# Fitting a nanobody to a T9SS type A sorting domain

The site on this T9SS type A sorting domain-containing protein, from the Bacteroidota/Chlorobiota group, posed a mixed chemical problem. Its strands and loops presented hydrophobic side chains alongside charged and polar ones, so a binder had to cover greasy surface without leaving buried polar groups unpartnered. Every structure here was modelled, and every gain, loss or unchanged result was estimated by computation rather than measured.

Target: MYINWTCLGEPMGAAYLVVQDELCLNYPKEVQLVSSEIPTDYILEQNYPNPFNPSTNIKYALADDGMVKLAVYNILGEEVAVLVETGQVAGNYAVQFNAADLPSGMYIYRLQTNNFSSIKKLMVIK

Starting nanobody: QVQLVESGGGLVQAGGSLRLSCAASRSDSIIILMGWYRQAPGKQRELVADIFRGGSSYYADSVKGRFTIARDNAKNTAYLQMNSLKPEDTAVYYCNAVFFDGDLFDLWGQGTQVTVSS

A model of the two together, with the target as the first chain:
Amino acid sequence: MYINWTCLGEPMGAAYLVVQDELCLNYPKEVQLVSSEIPTDYILEQNYPNPFNPSTNIKYALADDGMVKLAVYNILGEEVAVLVETGQVAGNYAVQFNAADLPSGMYIYRLQTNNFSSIKKLMVIK
Amino acid sequence: QVQLVESGGGLVQAGGSLRLSCAASRSDSIIILMGWYRQAPGKQRELVADIFRGGSSYYADSVKGRFTIARDNAKNTAYLQMNSLKPEDTAVYYCNAVFFDGDLFDLWGQGTQVTVSS
């Protein structure tokens, strides 16, 4: 069982259980471990639904343990949300992104680790 | 067609400094992200540092405090200042730039050898 104890950049393991903790207002309320199967590769999946209003899910896979940042940027390259910024063990993950406070339009999300970086676009509609 | 032109590598003694630069040719596409990866012989390629057009930057733990990334958006150029170099920094350094023109695509530089002797 993995438990995520971190807020804003503290390295911690991921939890099997979704812990409802509102103290980290810059993160989604929960990061869900989707599978304990150890991935062979890092993967950033396309968000679904896309386009979306106001919520979408972003799935990713981590091949190694380490610090992880999943953040959203506007097309000018400015950071507009940080969805994950903590230590996570290898595994498969899902994160809900709520964009209710963002204008409609194109955005970019990035999964970033010491060994992997991947960027995809998403579309917010209202 | 957009190309990435890299410069600044070479041989340096431990404790020394090098500055890499990576310039993109003019493009209608916005360059969202610029940075460097490195690959030492027998090892996997790793992200060293990168910087978004808006100024958000990332550094690998192994280089924090020693390397500084910056970009000049008017010149479509990124710079990596590498200070306090160590033999373990020896690698081929590849510039990577991510472009947006309705879709995302990236380009890679040809690679620049950095060799740090003890």
């Amino acid at each position: 069982m993995y438990i995520n104890w971190t807020c804003l950049g503290e390295p911690m393991g991921a939890a099997y259980l979704v812990v409802q903790d509102e103290l980290c207002l810059n993160y989604p309320k929960e990061v869900q471990l989707v599978s304990s199967e150890i991935p062979t590769d890092y993967i950033l999946e396309q968000n679904y639904p896309n386009p979306f209003n106001p919520s979408t899910n972003i799935k990713y896979a981590l091949a190694d343990d380490g610090m992880v940042k999943l953040a959203v940027y506007n097309i000018l390259g400015e950071e507009v949300a940080v969805l994950v910024e903590t230590g996570q063990v290898a595994g498969n993950y899902a994160v809900q992104f709520n964009a209710a406070d963002l204008p409609s339009g194109m955005y970019i999300y990035r999964l970033q680790t010491n060994n992997f970086s991947s960027i995809k676009k998403l579309m917010v509609i209202k | 067609q957009v190309q990435l032109v890299e410069s600044g590598g070479g041989l340096v003694q431990a404790g020394g400094s090098l500055r890499l630069s990576c310039a993109a040719s003019r493009s209608d596409s916005i360059i969202i992200l610029m940075g460097w990866y490195r690959q030492a012989p027998g090892k996997q390629r790793e992200l060293v540092a990168d910087i978004f057009r808006g100024g958000s930057s990332y550094y690998a733990d192994s280089v924090k405090g020693r390397f500084t990334i910056a970009r000049d958006n008017a010149k479509n150029t990124a710079y990596l200042q590498m200070n306090s170099l160590k033999p373990e920094d020896t690698a081929v350094y590849y510039c990577n730039a991510v472009f947006f023109d309705g879709d995302l695509f990236d380009l890679w530089g040809q690679g620049t050898q950095v060799t740090v002797s003890s």

Numbering ran sequentially along each chain, not by an antibody scheme. Mutated residues always belonged to the nanobody, and the residues they touched to the target. Each mutant was built on, and compared with, the best design so far.

## Glutamate in place of Asp50

Asp50, in CDR2, formed a salt bridge with the target's Arg110. Putting glutamate in its place was predicted to impair binding severely. The bridge survived and the binder's Leu33 gained contact with Arg110, but Gly54 lost its backbone hydrogen bond to the target's Gly77. The longer acid probably kept its partner at the cost of displacing the loop.

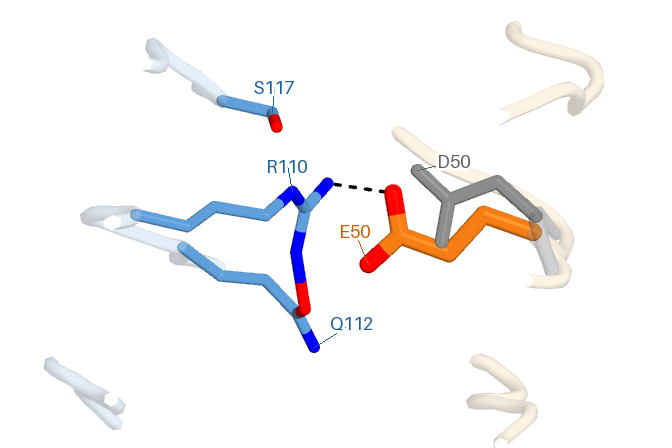
Glutamate (new side chain, orange) in place of Asp50 (old, gray), with target residues Arg110, Gln112 and Ser117 in blue. In every panel, a dashed line is a polar contact in that particular model; the discussion ignores those that don't recur across predictions.

## Leucine in place of Asp103

Leucine went in place of CDR3's Asp103, which paired with the target's Lys121. Predicted binding was impaired. Leu103 only grazed the lysine, suggesting that so little hydrophobic contact could not replace a salt bridge.

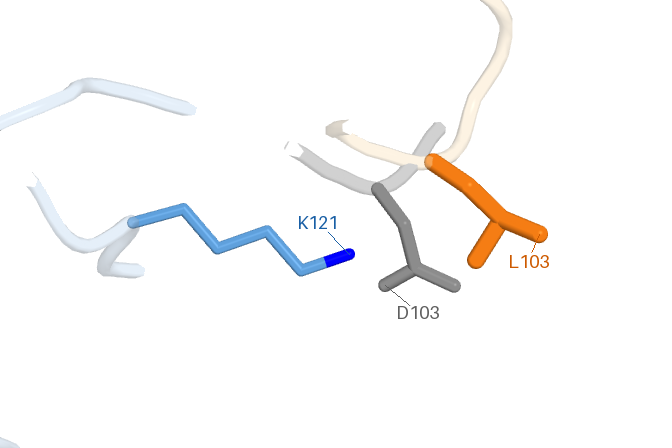
Leucine in place of Asp103, with target Lys121.

## Serine, alanine and isoleucine in place of Leu33, Gly54 and Leu104

In CDR1, Leu33 brushed Arg110 and Ile119. Gly54 bonded to the Gly77 backbone, and CDR3's Leu104 lay against Ile108, Ile119 and Lys120. Together, the three mutations were predicted to impair binding greatly.

Ser33 had no lasting contact, Ala54 met Glu78 instead of bonding to Gly77, and Ile104 touched Met106, Ile108 and Lys121. The binder's Gly102 also lost its backbone hydrogen bond to Lys121. Alanine's methyl may have crowded a close backbone approach, though this mutant did not isolate it.

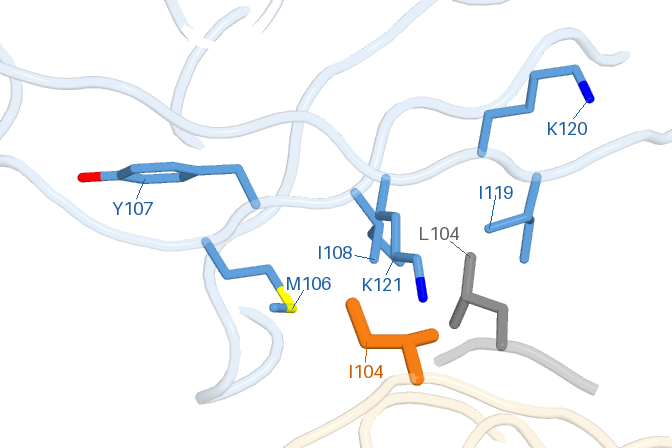
Isoleucine in place of Leu104, with target residues including Met106, Ile108, Ile119 and Lys121.

## Lysine, asparagine and leucine in place of Leu33, Ser56 and Phe100

Leu33 lay lightly on Arg110 and Ile119, CDR2's Ser56 skimmed Lys69, Tyr73 and Glu79, and CDR3's Phe100 covered Ile75 and Met106. A large impairment of binding was predicted, and the complex could not be modelled reliably. Lysine near Arg110 might have been repelled, but there were no contacts to judge by.

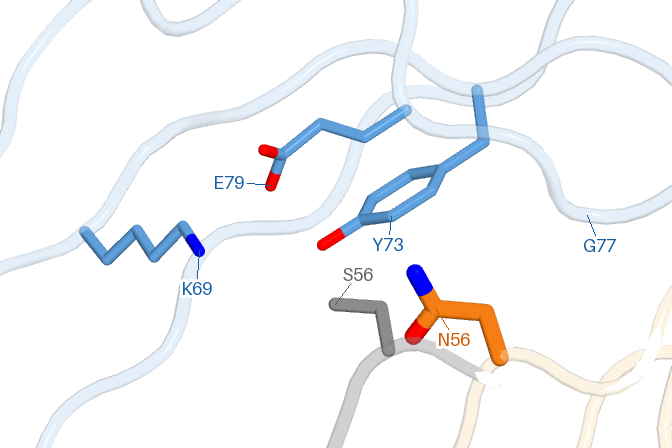
Asparagine in place of Ser56, with target Lys69, Tyr73, Gly77 and Glu79.

## Isoleucine in place of Leu104

Here the only mutation was isoleucine in place of Leu104, the residue resting on Ile108, Ile119 and Lys120. It was predicted to improve binding, and this mutant became the best design so far.

Ile104 lay against Met106 and Lys121 and made a backbone hydrogen bond to Lys121, while Gly102 lost its own. The binder's Tyr58 gained contact with Arg110, and framework Asp61 with Asn114. Branching nearer the backbone may have seated CDR3 better against the target's strands. The earlier loss with Ile104 therefore probably involved Ser33, Ala54 or both.

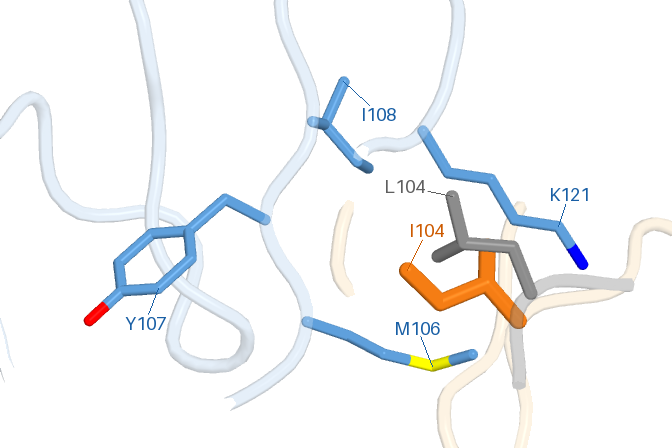
Isoleucine in place of Leu104, with the old binder laid onto the new pose beside target Met106, Tyr107, Ile108 and Lys121.

## Glycine, serine and leucine in place of Ser56, Asp103 and Ile104

Ser56 just reached Tyr73, Asp103 paired with Lys121, and Ile104 held Met106 and Lys121. This combination was predicted to impair binding sharply. Gly56 and Ser103 made no persistent contacts, while Leu104 touched Ile108 and Lys121 without the hydrogen bond. Losing both polar links to Lys121 was a plausible cause, although glycine could also have loosened CDR2.

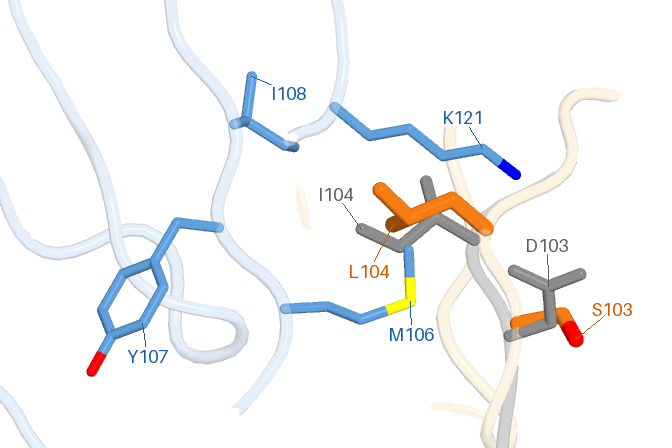
Leucine in place of Ile104 and serine in place of Asp103, with target Met106, Tyr107, Ile108 and Lys121.

## Glutamine, phenylalanine and tyrosine in place of Leu33, Tyr58 and Asp106

Leu33 rested on Ile119. CDR2's Tyr58 lay across Arg110, Gln112 and Ser117 and hydrogen-bonded to the Thr113 backbone, while CDR3's Asp106 had no regular partner. Predicted binding was badly impaired, with no dependable docking arrangement. Removing Tyr58's hydroxyl or making position 33 polar could each have contributed.

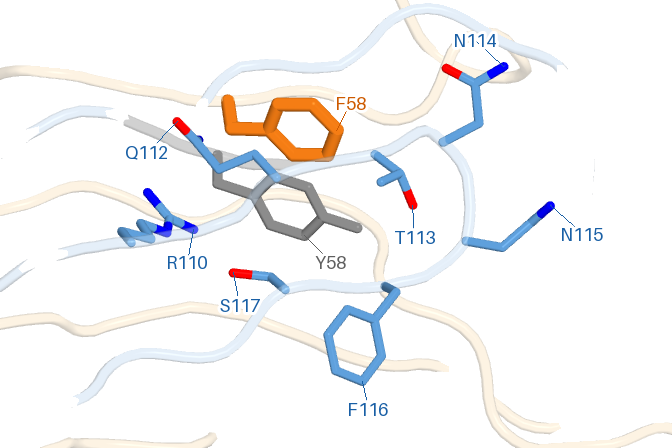
Phenylalanine in place of Tyr58, with target residues including Arg110, Gln112, Thr113 and Ser117.

## Isoleucine, leucine and tyrosine in place of Asp28, Val98 and Phe100

CDR1's Asp28 had no sustained target contact. In CDR3, Val98 only just met Ile108 and Ile119, and Phe100 sat on Ile75. The mutations were predicted to improve binding, and all three were carried forward in the new best design so far.

Leu98 settled onto Ile119, Tyr100 stayed on Ile75, and Ile28 remained unengaged. The binder's Phe52 gained Ile108, which its Ile32 lost, and Ile104 no longer lay against Lys121. Leucine's extra reach may have filled a hydrophobic gap, but no single mutation could be credited.

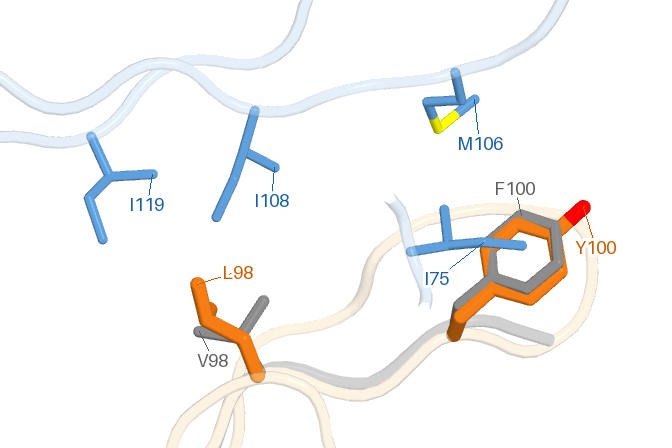
Tyrosine in place of Phe100 and leucine in place of Val98, with target Ile75, Met106, Ile108 and Ile119.

## Serine in place of Asp106

The binder's Asp106 had no regular target partner. With serine in its place, predicted binding was essentially unchanged, and the mutation was not kept. Ser106 also stayed clear, so the charge there apparently mattered little.

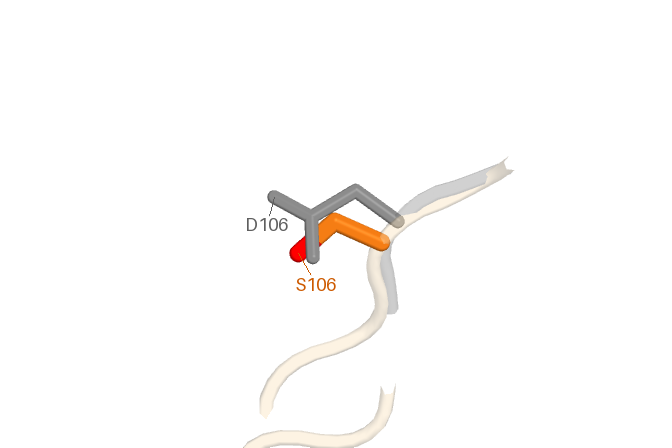
Serine in place of Asp106, with no target residue near enough to draw.

## Leucine, threonine and phenylalanine in place of Phe52, Ser57 and Tyr58

Within CDR2, Phe52 spanned Tyr73, Gly77, Ile108 and Arg110, and Ser57 made no stable contact. Tyr58 touched Arg110 and Gln112 and bonded to the Thr113 backbone. This mutant was predicted to impair binding.

Leu52 retained only Tyr73, Thr57 stayed unengaged, and Phe58 merely brushed its neighbors, with no hydroxyl to bond through. Ile104 regained Lys121, but that apparently did not offset the thinner CDR2 interface.

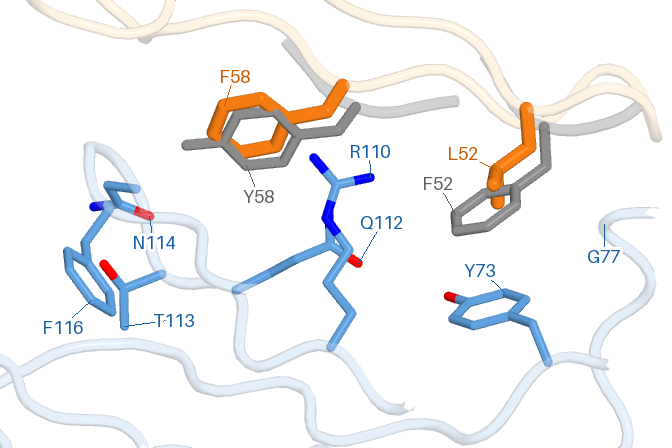
Phenylalanine in place of Tyr58 and leucine in place of Phe52, with target residues including Tyr73, Arg110, Gln112 and Thr113.

## Glutamate, phenylalanine and histidine in place of Phe52, Tyr58 and Tyr100

These rings covered the target's Tyr73 region, Gln112 region and Ile75, respectively. The calculations predicted severely impaired binding and gave no trustworthy complex. Charge on a largely hydrophobic patch, a missing hydroxyl and a smaller, more polar ring were all possible causes.

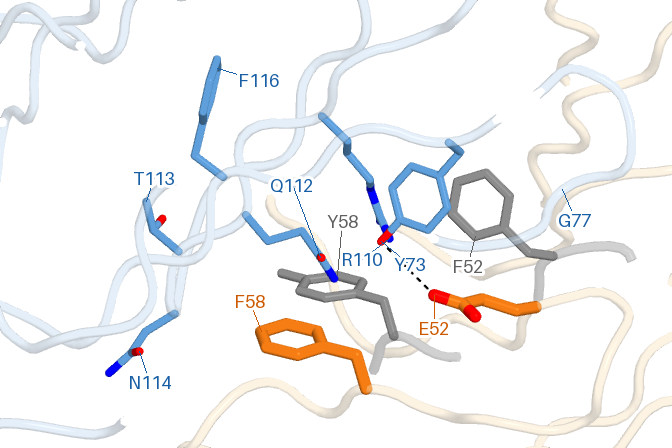
Glutamate in place of Phe52 and phenylalanine in place of Tyr58, with target residues including Tyr73, Gly77, Arg110 and Gln112.

## Leucine in place of Phe52

Phe52 bridged Tyr73, Gly77, Ile108 and Arg110. Leucine in its place, with nothing else changed, was predicted to impair binding. Again only Tyr73 remained in contact, and Tyr58 lost its bond to Thr113, although the binder's Ile30 gained Ile75 and Ile104 gained Lys121. The site seemed to need a broad, flat ring as well as hydrophobicity.

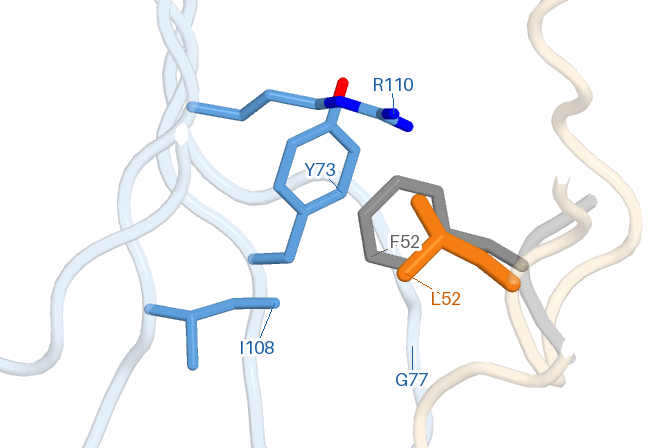
Leucine in place of Phe52, with target Tyr73, Gly77, Ile108 and Arg110.

## Leucine, threonine and phenylalanine in place of Phe52, Arg53 and Tyr100

Beside Phe52 and its patch around Tyr73, Arg53 leaned on the target's Leu76, while Tyr100 covered Ile75. The predicted impairment of binding was large.

Leu52 kept only Tyr73, Thr53 scarcely reached Leu76, and Gly54 lost its bond to Gly77. Phe100 touched Ile75 and Met106, Ile30 gained Ile75, and Ile104 recovered its packing and hydrogen bond with Lys121. Shortening two adjacent side chains may have unseated CDR2, outweighing those gains.

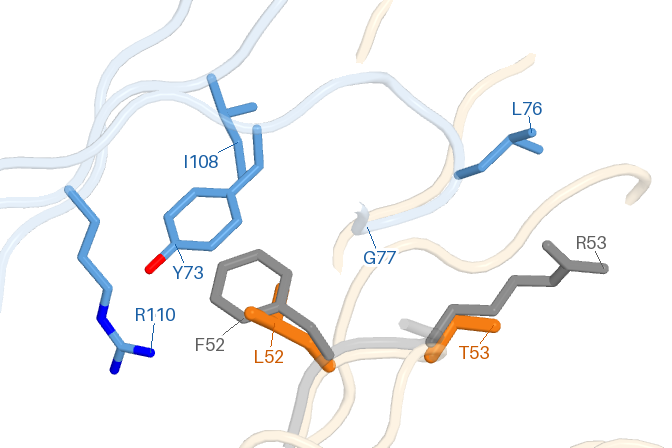
Leucine in place of Phe52 and threonine in place of Arg53, with target residues including Tyr73, Leu76 and Gly77.

## Histidine, tyrosine and leucine in place of Asp50, Phe52 and Gly54

Asp50 paired with Arg110, Phe52 spread from Tyr73 to Arg110, and Gly54 bonded to Gly77. Binding was predicted to be heavily impaired, and no convincing binding mode emerged. Lost charge pairing and added bulk were plausible reasons, leaving the effect of Tyr52 itself unknown.

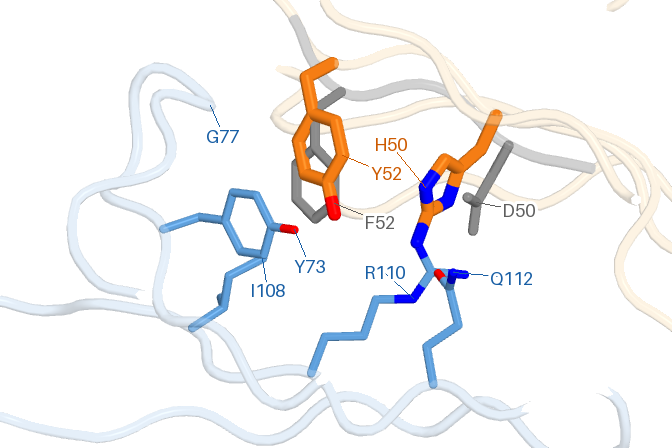
Tyrosine in place of Phe52 and histidine in place of Asp50, with target residues including Tyr73, Ile108 and Arg110.

## Phenylalanine in place of Ile31

CDR1's Ile31 had no consistent target contact. Phenylalanine in its place left predicted binding about level and was not retained. The ring also found no partner, which probably explained the indifference.

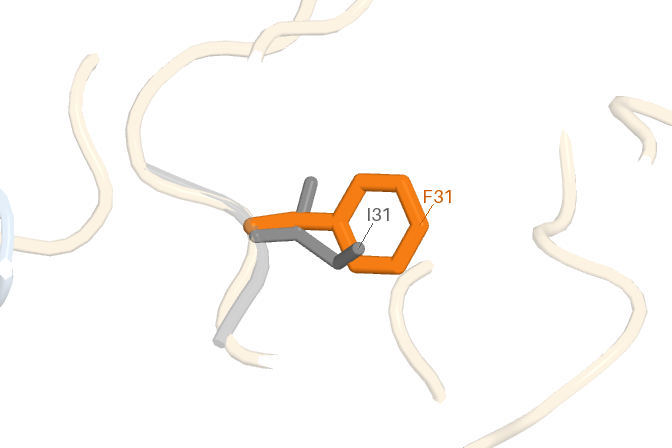
Phenylalanine in place of Ile31, with no target residue close enough to show.

## Valine in place of Phe99

Valine went in place of CDR3's Phe99, which made no lasting target contact. No appreciable change in binding was predicted, so Phe99 stayed. Val99 was equally unengaged, and new contacts from Leu98 to Ile108 and Ile104 to Lys121 brought no evident benefit.

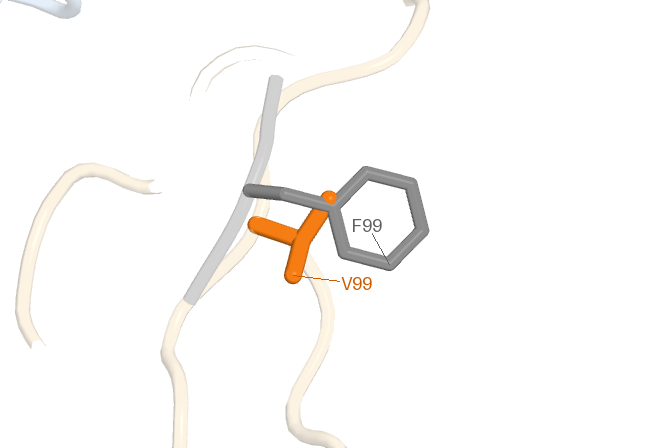
Valine in place of Phe99, with no target residue within drawing range.

## Glycine in place of Asp50

Asp50 still paired with Arg110. Glycine in its place was predicted to impair binding greatly. The salt bridge vanished, as did the hydrogen bonds from Gly54 to Gly77 and Tyr58 to Thr113, although Ile104 gained Lys121. Taken with the glutamate mutant, this suggested that aspartate's charge and length both helped position CDR2.

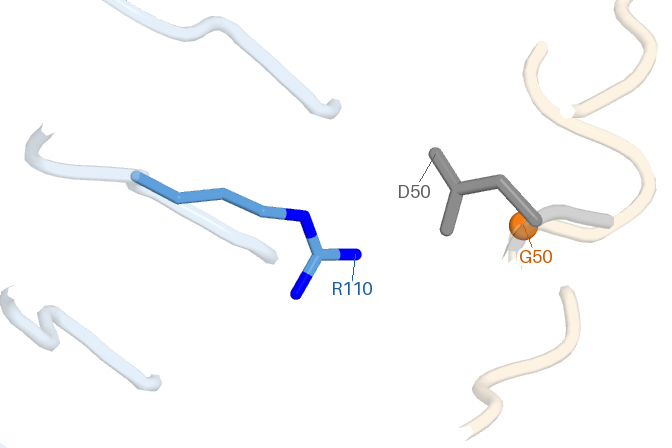
Glycine in place of Asp50, with target Arg110.

## The overall best design

The best design carried isoleucine in place of Asp28, leucine in place of Val98, tyrosine in place of Phe100 and isoleucine in place of Leu104. Its interface was confidently modelled, and its predicted binding was greatly improved over the start.

Final nanobody: QVQLVESGGGLVQAGGSLRLSCAASRSISIIILMGWYRQAPGKQRELVADIFRGGSSYYADSVKGRFTIARDNAKNTAYLQMNSLKPEDTAVYYCNALFYDGDIFDLWGQGTQVTVSS

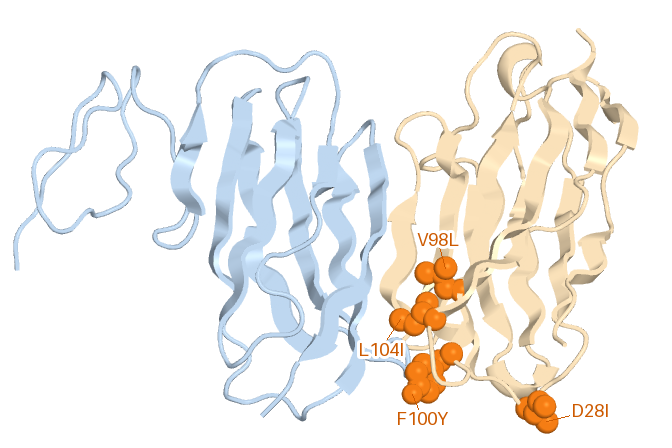
The whole final complex, with the target pale blue, the binder pale orange and side chains differing from the start as orange spheres.

## What the predictions favored

In CDR2, the predictions favored a short acid at binder position 50 for the target's Arg110, and phenylalanine at 52 across Tyr73, Gly77, Ile108 and Arg110. Less directly, from combined mutations, they supported Arg53 on Leu76, Gly54 against the Gly77 backbone and Tyr58 bonding to Thr113.

In CDR3, they favored an acid at 103 for Lys121 and isoleucine at 104 against Met106. Leu98 on Ile119 and Tyr100 on Ile75 were favored only as a set with Ile28. The binder's Ile30 and Ile32 added hydrophobic cover over Leu76 and Ile75, while single mutations at the non-contacting positions 31, 99 and 106 made little predicted difference.

The changes to avoid, by these predictions, were lengthening or removing the acid at 50, giving up the ring at 52 and neutralizing 103. Polar residues at 33 and side chains at 54 were also suspect, though neither was tried alone.